Minibinder variants against a bacterial DUF4625 domain-containing protein

Target sequence: MIRVANKAVFSLLALLSLAACSGENEEEKDMEKPVITDAGITANPIDCQVYRRGDVIPFQYVFQDNKALGSYNIEIHNNFDHHTHGTSATDCPLDAKKAPVKAWVYNQDFSIPAGTKTFTGRQDIRIPADIDAGDYHFMIRLTDATGWQELKAMSIKIVE

Starting binder: QPPPYYPPEFAESYLRSLEELLEMMRRNAQQHGMDPETLRQYQRLYRRRQQLRQRMEEAQRQQQ

The two are predicted to dock like this:
């Protein structure tokens, strides 16, 4: 009795797997990454955004996934040596290269409620008043519930 | 809590960024110390780098 029921359960699982894959597969295999967008809001930061030391960055972006979102990460670090991050799109004028004295480093993870497909991430990020002014990278890493990730990298400038 | 998955090209770029960030934090700490919050960030990023390395190595083995 139990063995027969287990065989039927395994058969149903196999059929469900085949049915789930019977449609077009182009999206599910290659394009399951979550999306970082500004739909319906004014995004912050935008590329080349300028702040002052002691300011609050009013971070906001919209996150979307076709299945479920997981978490996002915000990272800020100096670009006093003018390095690049792959798809970083910066035409921002940069200050002359310099060695850091007290460069700001910020890196924080944030949870998104389970089962969420669209989420507006908002964070008030205080820029310390006593860090090096200069050019910084602002990085957003968005992870969906299955572990796929998207990156948005921006240049910002923190002035005195 | 599983480590994020990246396509191989993005994973290599992210690993490089993590290594550079950790080195900047270590150098800054040698000159100025590291407060408890920054130390927690450093430890979390160090673990993330180790996890990402492990996942990339596993992915490479599965592709041959």
């Amino acid at each position: 009795m139990i063995r027969v029921a287990n065989k039927a359960v395994f058969s149903l699982l196999a059929l469900l797997s085949l049915a789930a894959c019977s449609g077009e597969n182009e999206e599910e295999k290659d394009m399951e990454k979550p999306v970082i967008t500004d739909a319906g809001i004014t995004a912050n930061p935008i590329d080349c955004q300028v702040y002052r030391r002691g300011d609050v960055i009013p971070f906001q972006y919209v996150f979307q996934d076709n299945k479920a979102l997981g978490s996002y990460n915000i990272e800020i670090h100096n670009n006093f040596d003018h390095h690049t991050h792959g798809t970083s799109a910066t035409d921002c004028p940069l200050d002359a290269k310099k060695a850091p004295v007290k460069a700001w480093v910020y890196n924080q993870d944030f949870s998104i409620p389970a089962g969420t497909k669209t989420f507006t991430g908002r964070q008030d990020i205080r820029i310390p008043a006593d860090i090096d002014a200069g050019d910084y990278h602002f990085m957003i890493r968005l992870t969906d519930a299955t572990g796929w990730q998207e990156l948005k990298a921006m240049s910002i400038k923190i002035v005195e | 809590q599983p480590p994020p998955y990246y396509p191989p090209e993005f994973a290599e770029s992210y690993l490089r960024s993590l290594e550079e960030l950790l080195e900047m934090m270590r150098r800054n700490a040698q000159q100025h110390g590291m407060d408890p919050e920054t130390l927690r960030q450093y430890q979390r990023l160090y673990r993330r780098r180790q996890q990402l390395r492990q996942r990339m190595e596993e992915a490479q083995r599965q592709q041959q």

All structures and outcomes here come from comparing computer predictions, and none has been measured.

1. The starting binder has no reliable placement on the target, so its contacts are unknown. What does Y14->A/R44->A do, trimming a side chain in each helix? Result: Predicted binding is reduced, and the start remains the baseline. The variant cannot be placed either, so contacts offer no explanation.

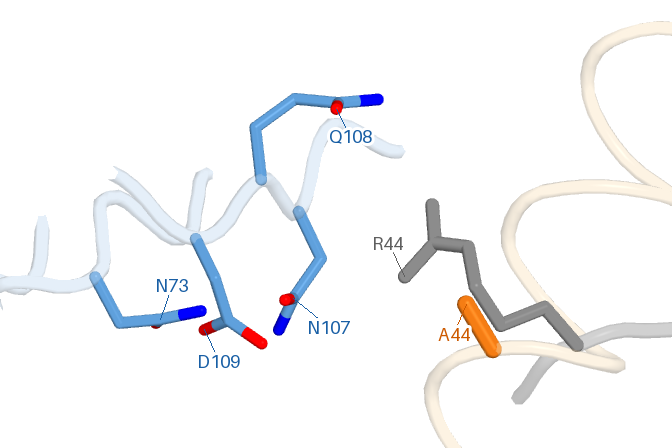
R44->A near target N73, N107 and D109, with the old side chain gray, the new one orange and target residues blue. Each close-up shows one of several predicted models, with close polar atoms joined by dashes; the discussion ignores those that don't recur across predictions.

2. What about N28->Q/R44->K, which lengthens an amide in helix 1 and keeps a positive charge in helix 2? Result: Predicted binding is greatly improved, and this becomes the baseline. The binder now has a defined pose. Its Q28 rests against target loop residues P100, V101 and K102 and hydrogen-bonds to the A103 backbone, while its K44 bonds to the backbone of target N107. Glutamine's extra reach may anchor the helix, though neither swap is tested alone.

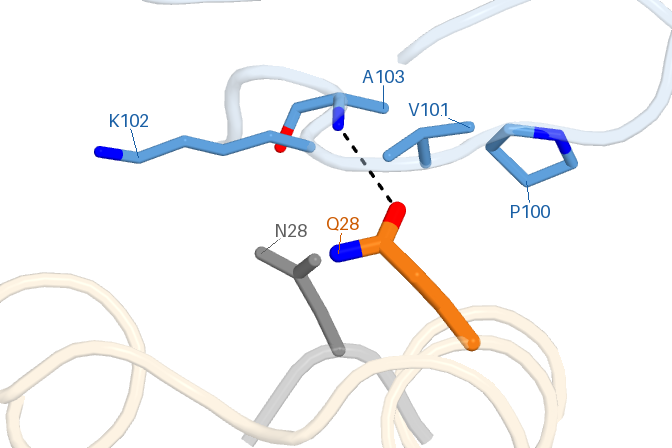
N28->Q beside target P100, V101, K102 and A103.

3. Binder L21 lies against target E75, H77 and V105, and binder K44 bonds to target N107. How does L21->I/K44->N fare? Result: It scores far below the baseline, with no dependable pose. Isoleucine branches close to the backbone and may fit less well than leucine, but the shorter residue at 44 could also contribute.

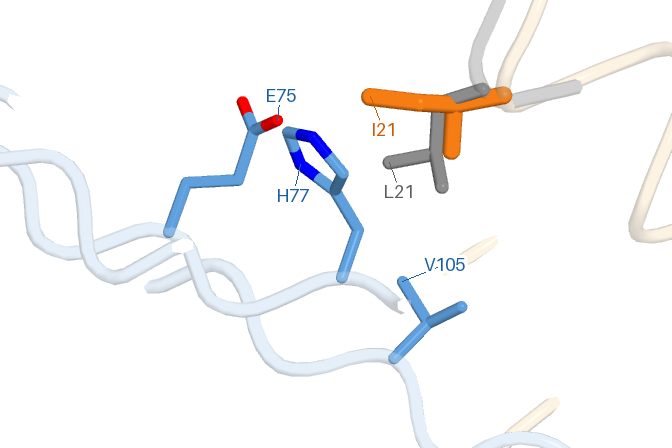
L21->I with target E75, H77 and V105.

4. Binder Q28 holds the target's P100 to A103 loop, and binder K44 reaches the target's N107 backbone. What follows from Q28->Y/K44->N? Result: The pair is predicted to be highly damaging, and the binder has no clear placement. A bulky ring may be unable to reproduce glutamine's fit and hydrogen bond.

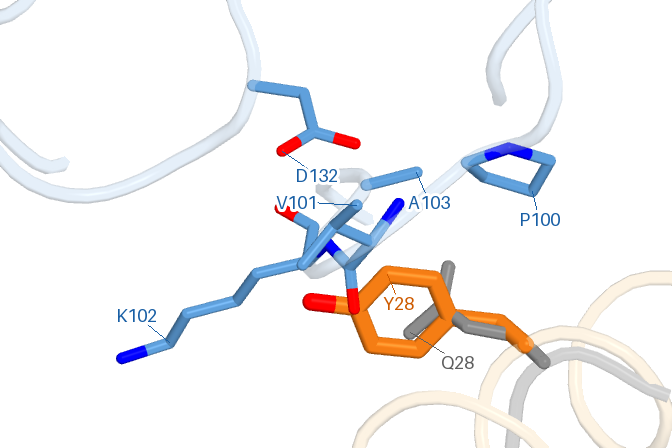
Q28->Y overlaid on the baseline pose, near target P100 to A103 and D132.

5. In the binder, loop residue P7 touches target G147, S13 in helix 1 has no lasting contact, and K44 bonds to target N107. What does P7->D/S13->Q/K44->N do? Result: It is predicted to bind better, and all three swaps enter the baseline. In a shifted pose, D7 meets target W148, Q13 stays free and N44 only grazes target N107. Removing proline may let the loop settle against W148. N44 is compatible with a good pose here, which casts suspicion on its partner swaps in trials 3 and 4.

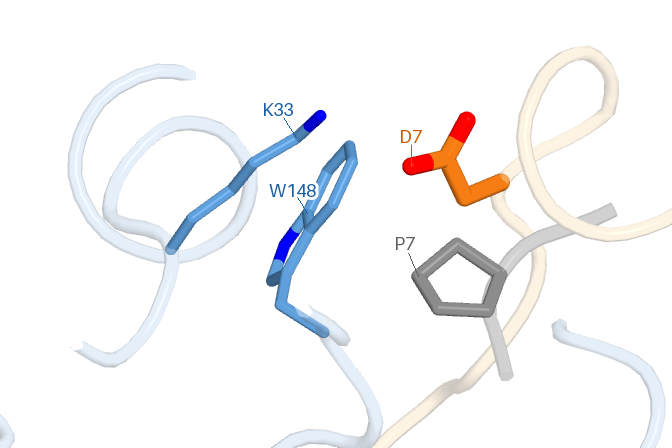
P7->D near target K33 and W148, with the old binder overlaid on the new pose.

6. Binder H32 in helix 1 leans on target V101, while binder N44 brushes target N107. How does H32->N/N44->R compare? Result: Predicted binding is sharply reduced. N32 and R44 hydrogen-bond to the target backbone at V101 and N107, respectively, but the pose moves and binder Q28 trades packing on target P100 for A103. The new bonds may not repay the disturbed fit along this loop.

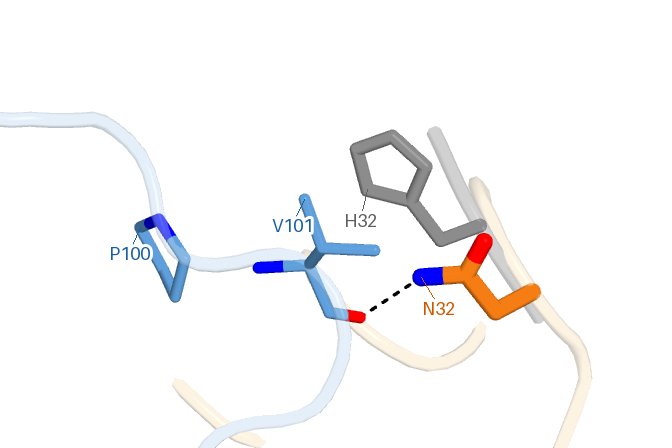
H32->N beside target P100 and V101.

7. Binder Q1 has no regular partner, and Q41 in helix 2 sits against target Y106. What is the effect of Q1->S/Q41->M? Result: It is predicted to be strongly deleterious. M41 covers target V105 and Y106, yet the binder shifts, and its D7, F10 and Q28 leave target W148, E150 and P100, respectively. Extra local packing seems to come at the expense of the wider interface.

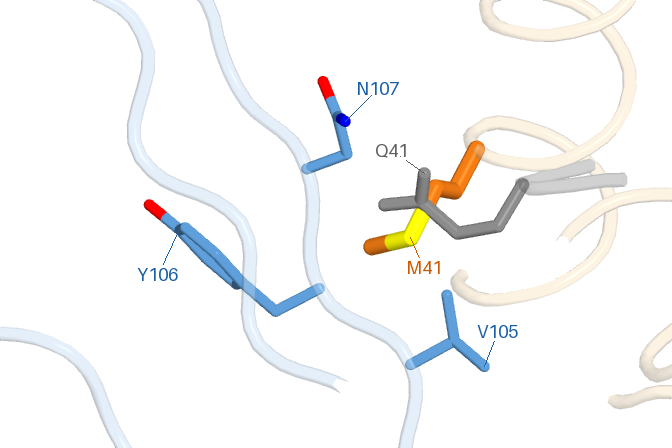
Q41->M with target V105, Y106 and N107.

8. Binder Q28 grips the target's P100 to A103 loop. In helix 2, L45 touches target N107 and E57 has no steady partner. Where does Q28->N/L45->Q/E57->Q rank? Result: It scores far below the baseline and lacks a trustworthy pose. Together with trial 2, this suggests that asparagine is too short at 28, although making position 45 polar may also hurt.

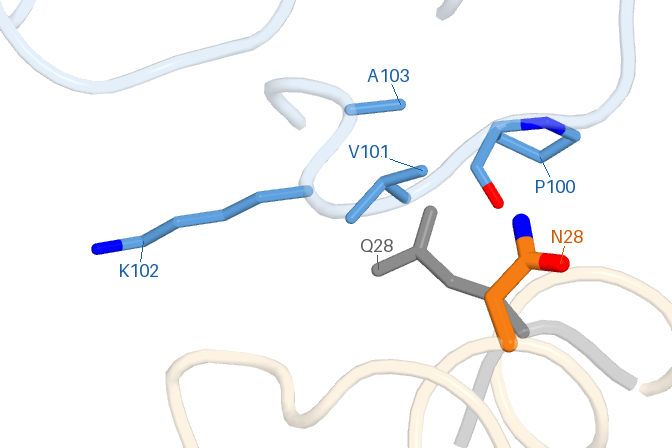
Q28->N overlaid on the baseline pose, beside target P100 to A103.

9. Binder loop residue Y6 makes no persistent contact, whereas L45 rests on target N107. What happens when they trade identities in Y6->L/L45->Y? Result: The variant is predicted to bind much worse, and no reliable pose emerges. Tyrosine may be too large beside the target's strand, but there are no contacts to confirm this.

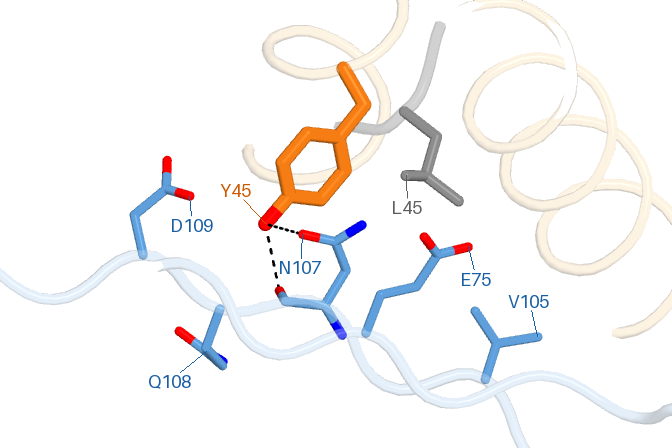
L45->Y near target E75, V105, N107 and D109.

10. Binder Q28 and H32 share the target loop around V101, and R55 in helix 2 has no stable contact. What does Q28->E/H32->Y/R55->A bring? Result: Predicted binding is greatly reduced. The pose shifts, with Y32 still on target V101 but E28 touching only target P100. Glutamate lacks glutamine's hydrogen-bond donor, which could explain the missing bond to target A103.

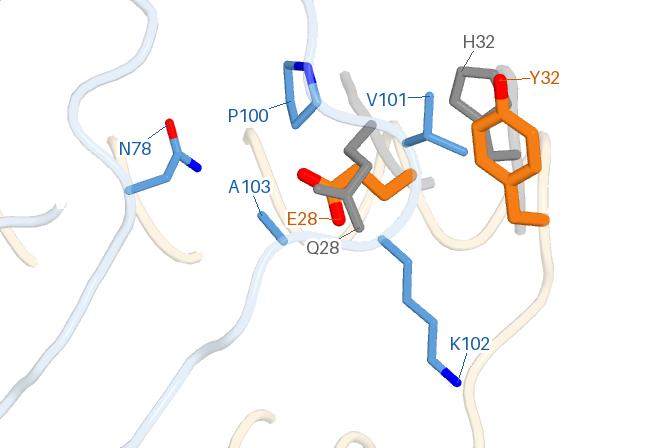
Q28->E/H32->Y with target N78 and P100 to A103.

11. Binder Y5 in the loop lies on target W148, and M25 in helix 1 on target V105. How does Y5->S/M25->Y do? Result: These swaps are predicted to be very damaging. S5 still touches W148, while Y25 hydrogen-bonds to target N78 and W104 and presses against A103, W104 and V105. The binder moves, however, and its D7, F10 and Q28 lose the same contacts as in trial 7. Accommodating the ring may lever it out of position.

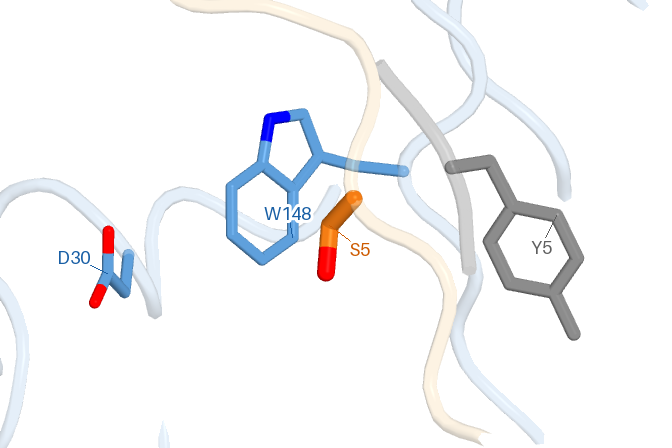
Y5->S near target D30 and W148, with the old binder overlaid on the new pose.

12. With binder Y5 on target W148 and binder Q28 on the target's P100 to A103 loop, what does Y5->E/Q28->Y do? Result: It scores far below the baseline and cannot be placed with confidence. The echo of trial 4 points to tyrosine at 28, though losing the aromatic ring at 5 may add to the cost.

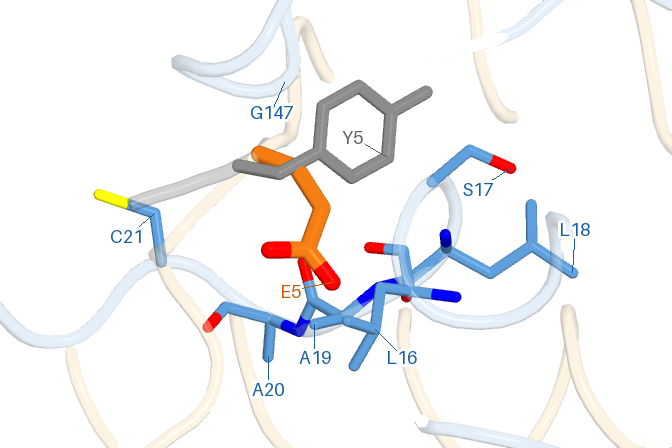
Y5->E overlaid on the baseline pose, with target L16 to C21 and G147.

13. Binder P3 skims target T146, and binder L21 nestles against target H77 and V105. What comes of P3->H/L21->Q? Result: Much worse binding is predicted. In the altered pose H3 has no steady partner, and Q21 keeps target H77 and hydrogen-bonds to E75 but gives up V105. Alongside trial 3, this suggests that the site prefers both the shape and the nonpolar character of leucine.

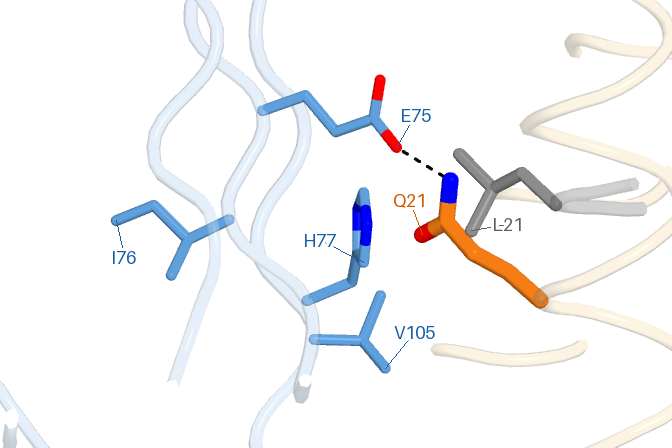
L21->Q with target E75, H77 and V105.

14. Binder P4 lightly touches target T146 and G147, and S17 in helix 1 hydrogen-bonds to target R141. How does P4->H/S17->E compare? Result: The pair is predicted to be beneficial and joins the baseline. E17 forms a salt bridge with target R141, and both touches and hydrogen-bonds to target H85. Binder H4 bonds backbone to backbone with target T146, against which binder Y5 now rests. A longer, negative side chain plausibly suits the positive arginine, but either swap could supply the gain.

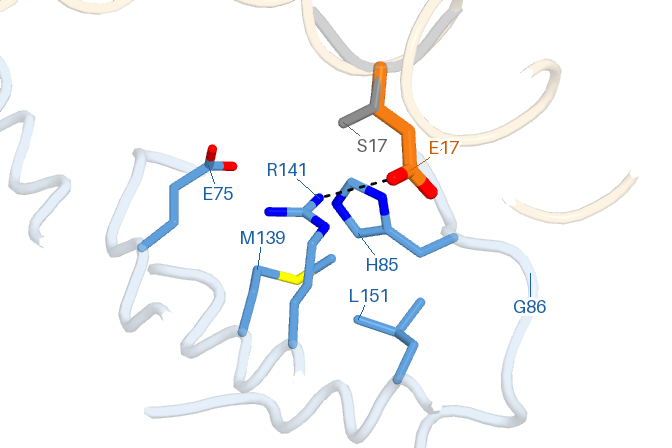
S17->E among target E75, H85, M139 and R141.

15. Binder M24 in helix 1 contacts target H83, binder H32 contacts target V101, and binder E57 is free. What does M24->F/H32->F/E57->Q do? Result: Predicted binding is heavily reduced. F24 turns to target P100, A103 and V105, and F32 lies on target V101 and K102. The pose shifts, and binder H4 and Y5 lose their backbone bonds to target T146. Added bulk at one end of the interface may pull the other end loose.

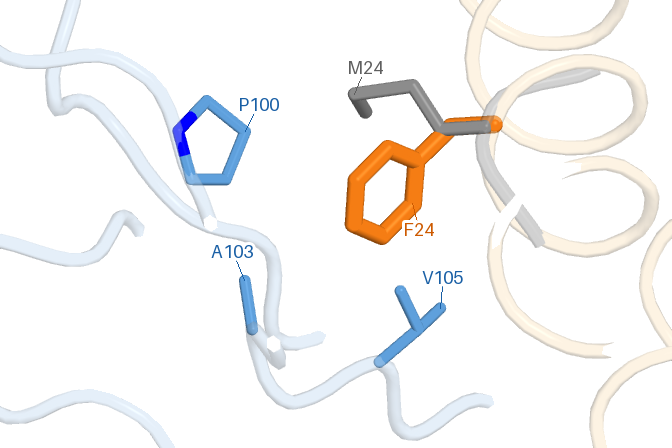
M24->F near target P100, A103 and V105, with the old binder overlaid on the new pose.

16. Binder P3 now touches target G147, while binder Q41 lies on target V105 and Y106 and bonds to the N107 backbone. What about P3->L/Q41->T? Result: It is predicted to be severely deleterious, leaving no clear pose. Threonine is shorter than glutamine and less suited to a helix, so it may miss the target's strand. The loss of proline could matter too.

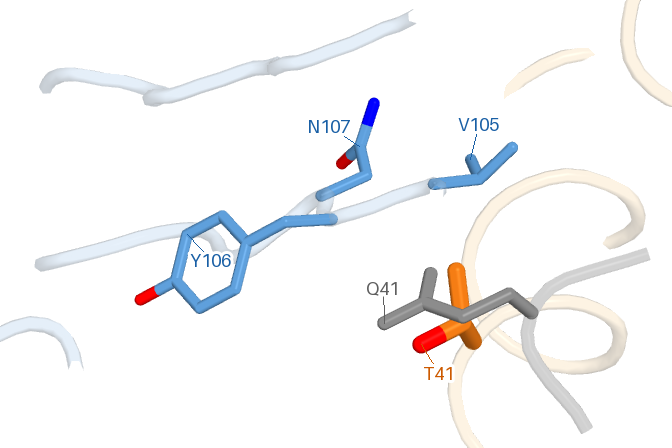
Q41->T beside target V105, Y106 and N107.

17. Early in helix 1, binder F10 sits among target R141, Q149, E150 and L151, and at the far end H32 meets target V101. How does F10->P/H32->E fare? Result: The variant is predicted to bind far worse. It adopts a different pose in which neither new residue keeps contact with the target. Proline removes a broad aromatic surface and may distort the helix, while glutamate is probably a poor partner for valine.

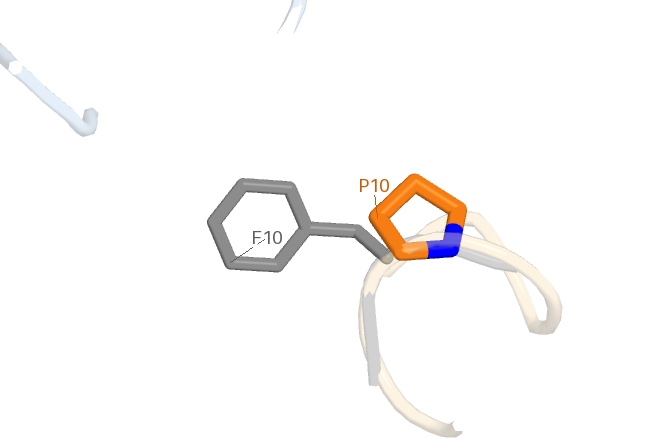
F10->P, with the old binder overlaid on the new pose and no target residue drawn.

18. Binder A29 in helix 1 has no lasting contact. In helix 2, R48 hydrogen-bonds to target N107 and forms a salt bridge with D109. What does A29->G/R48->K do? Result: Predicted binding is essentially unchanged, and the baseline stays. K48 keeps the salt bridge without the N107 bond, suggesting that charge matters most here. Binder H4 also loses its bond to target T146, at no evident cost.

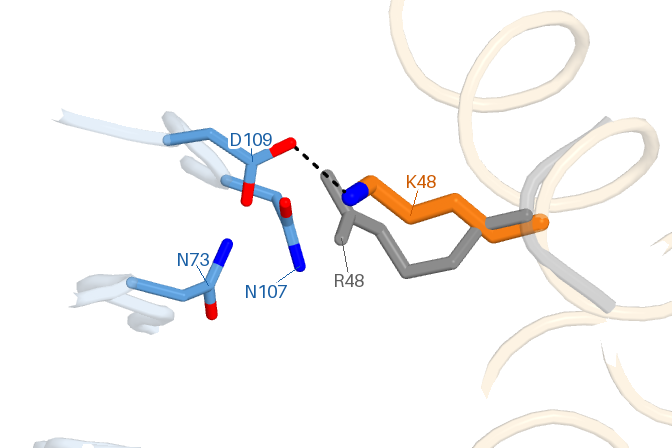
R48->K with target N73, N107 and D109.

19. Binder H32 rests on target V101, and binder R48 engages target N107 and D109. What is the effect of H32->N/R48->Q? Result: It scores far below the baseline. Q48 bonds to target N107 but has no salt bridge, and N32 bonds to the target's V101 backbone. Binder Q28 leaves target P100, and binder E17 comes close to the like-charged target E75. The lost charge at 48 is a plausible cause, but H32->N also accompanies the drop in trial 6.

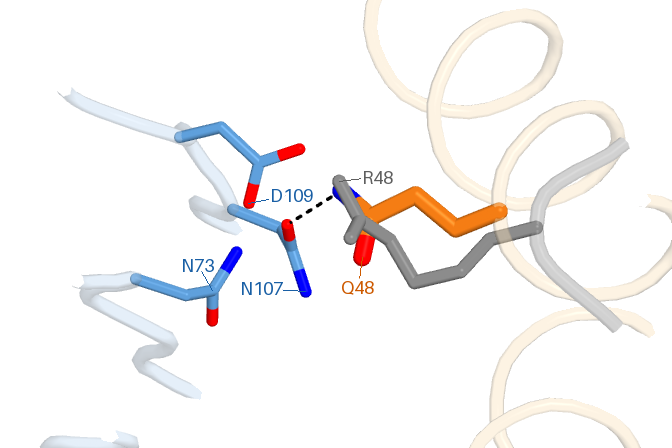
R48->Q with target N73, N107 and D109.

The best design overall comes from trial 14. It carries P4->H/P7->D/S13->Q/S17->E/N28->Q/R44->N, has a confidently modelled interface and is predicted to bind far better than the start.

Final binder: QPPHYYDPEFAEQYLRELEELLEMMRRQAQQHGMDPETLRQYQNLYRRRQQLRQRMEEAQRQQQ

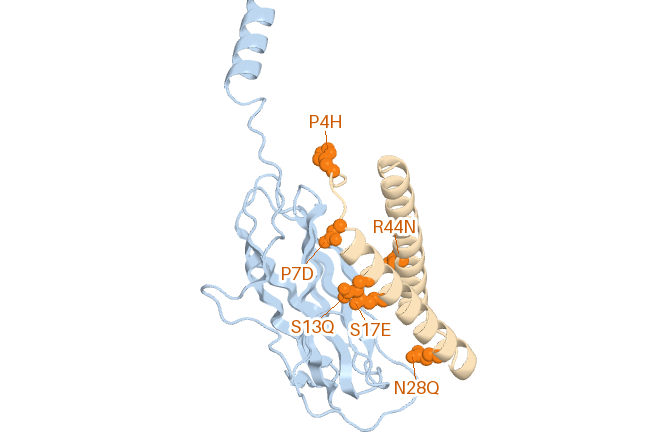
The final complex, with the target pale blue, the binder pale orange and side chains that differ from the start as orange spheres.

What does this target want from a binder? Because the swaps come in groups, preferences at single positions are inferences. In helix 1, the predictions favor glutamine at 28 to fit the target's P100 to A103 loop, with histidine at 32 beside target V101. They also favor an acid at 17 for target R141 and H85, an aromatic ring at 10 against target Q149 to L151, leucine at 21 near target H77, and flexible methionines at 24 and 25.

In helix 2, they favor glutamine at 41 and leucine at 45 along the target's V105 to N107 strand, and arginine or lysine at 48 opposite target D109. The binder's opening loop does best lying along target T146 to W148, held by backbone hydrogen bonds and by packing from its Y5 and D7.

The predictions disfavor shortening, charging or enlarging binder Q28, adding rings at 24, 25 or 45, placing proline at 10 and removing the charge at 48. They also argue against new local contacts that come at the cost of the binder's hold on either end of the site.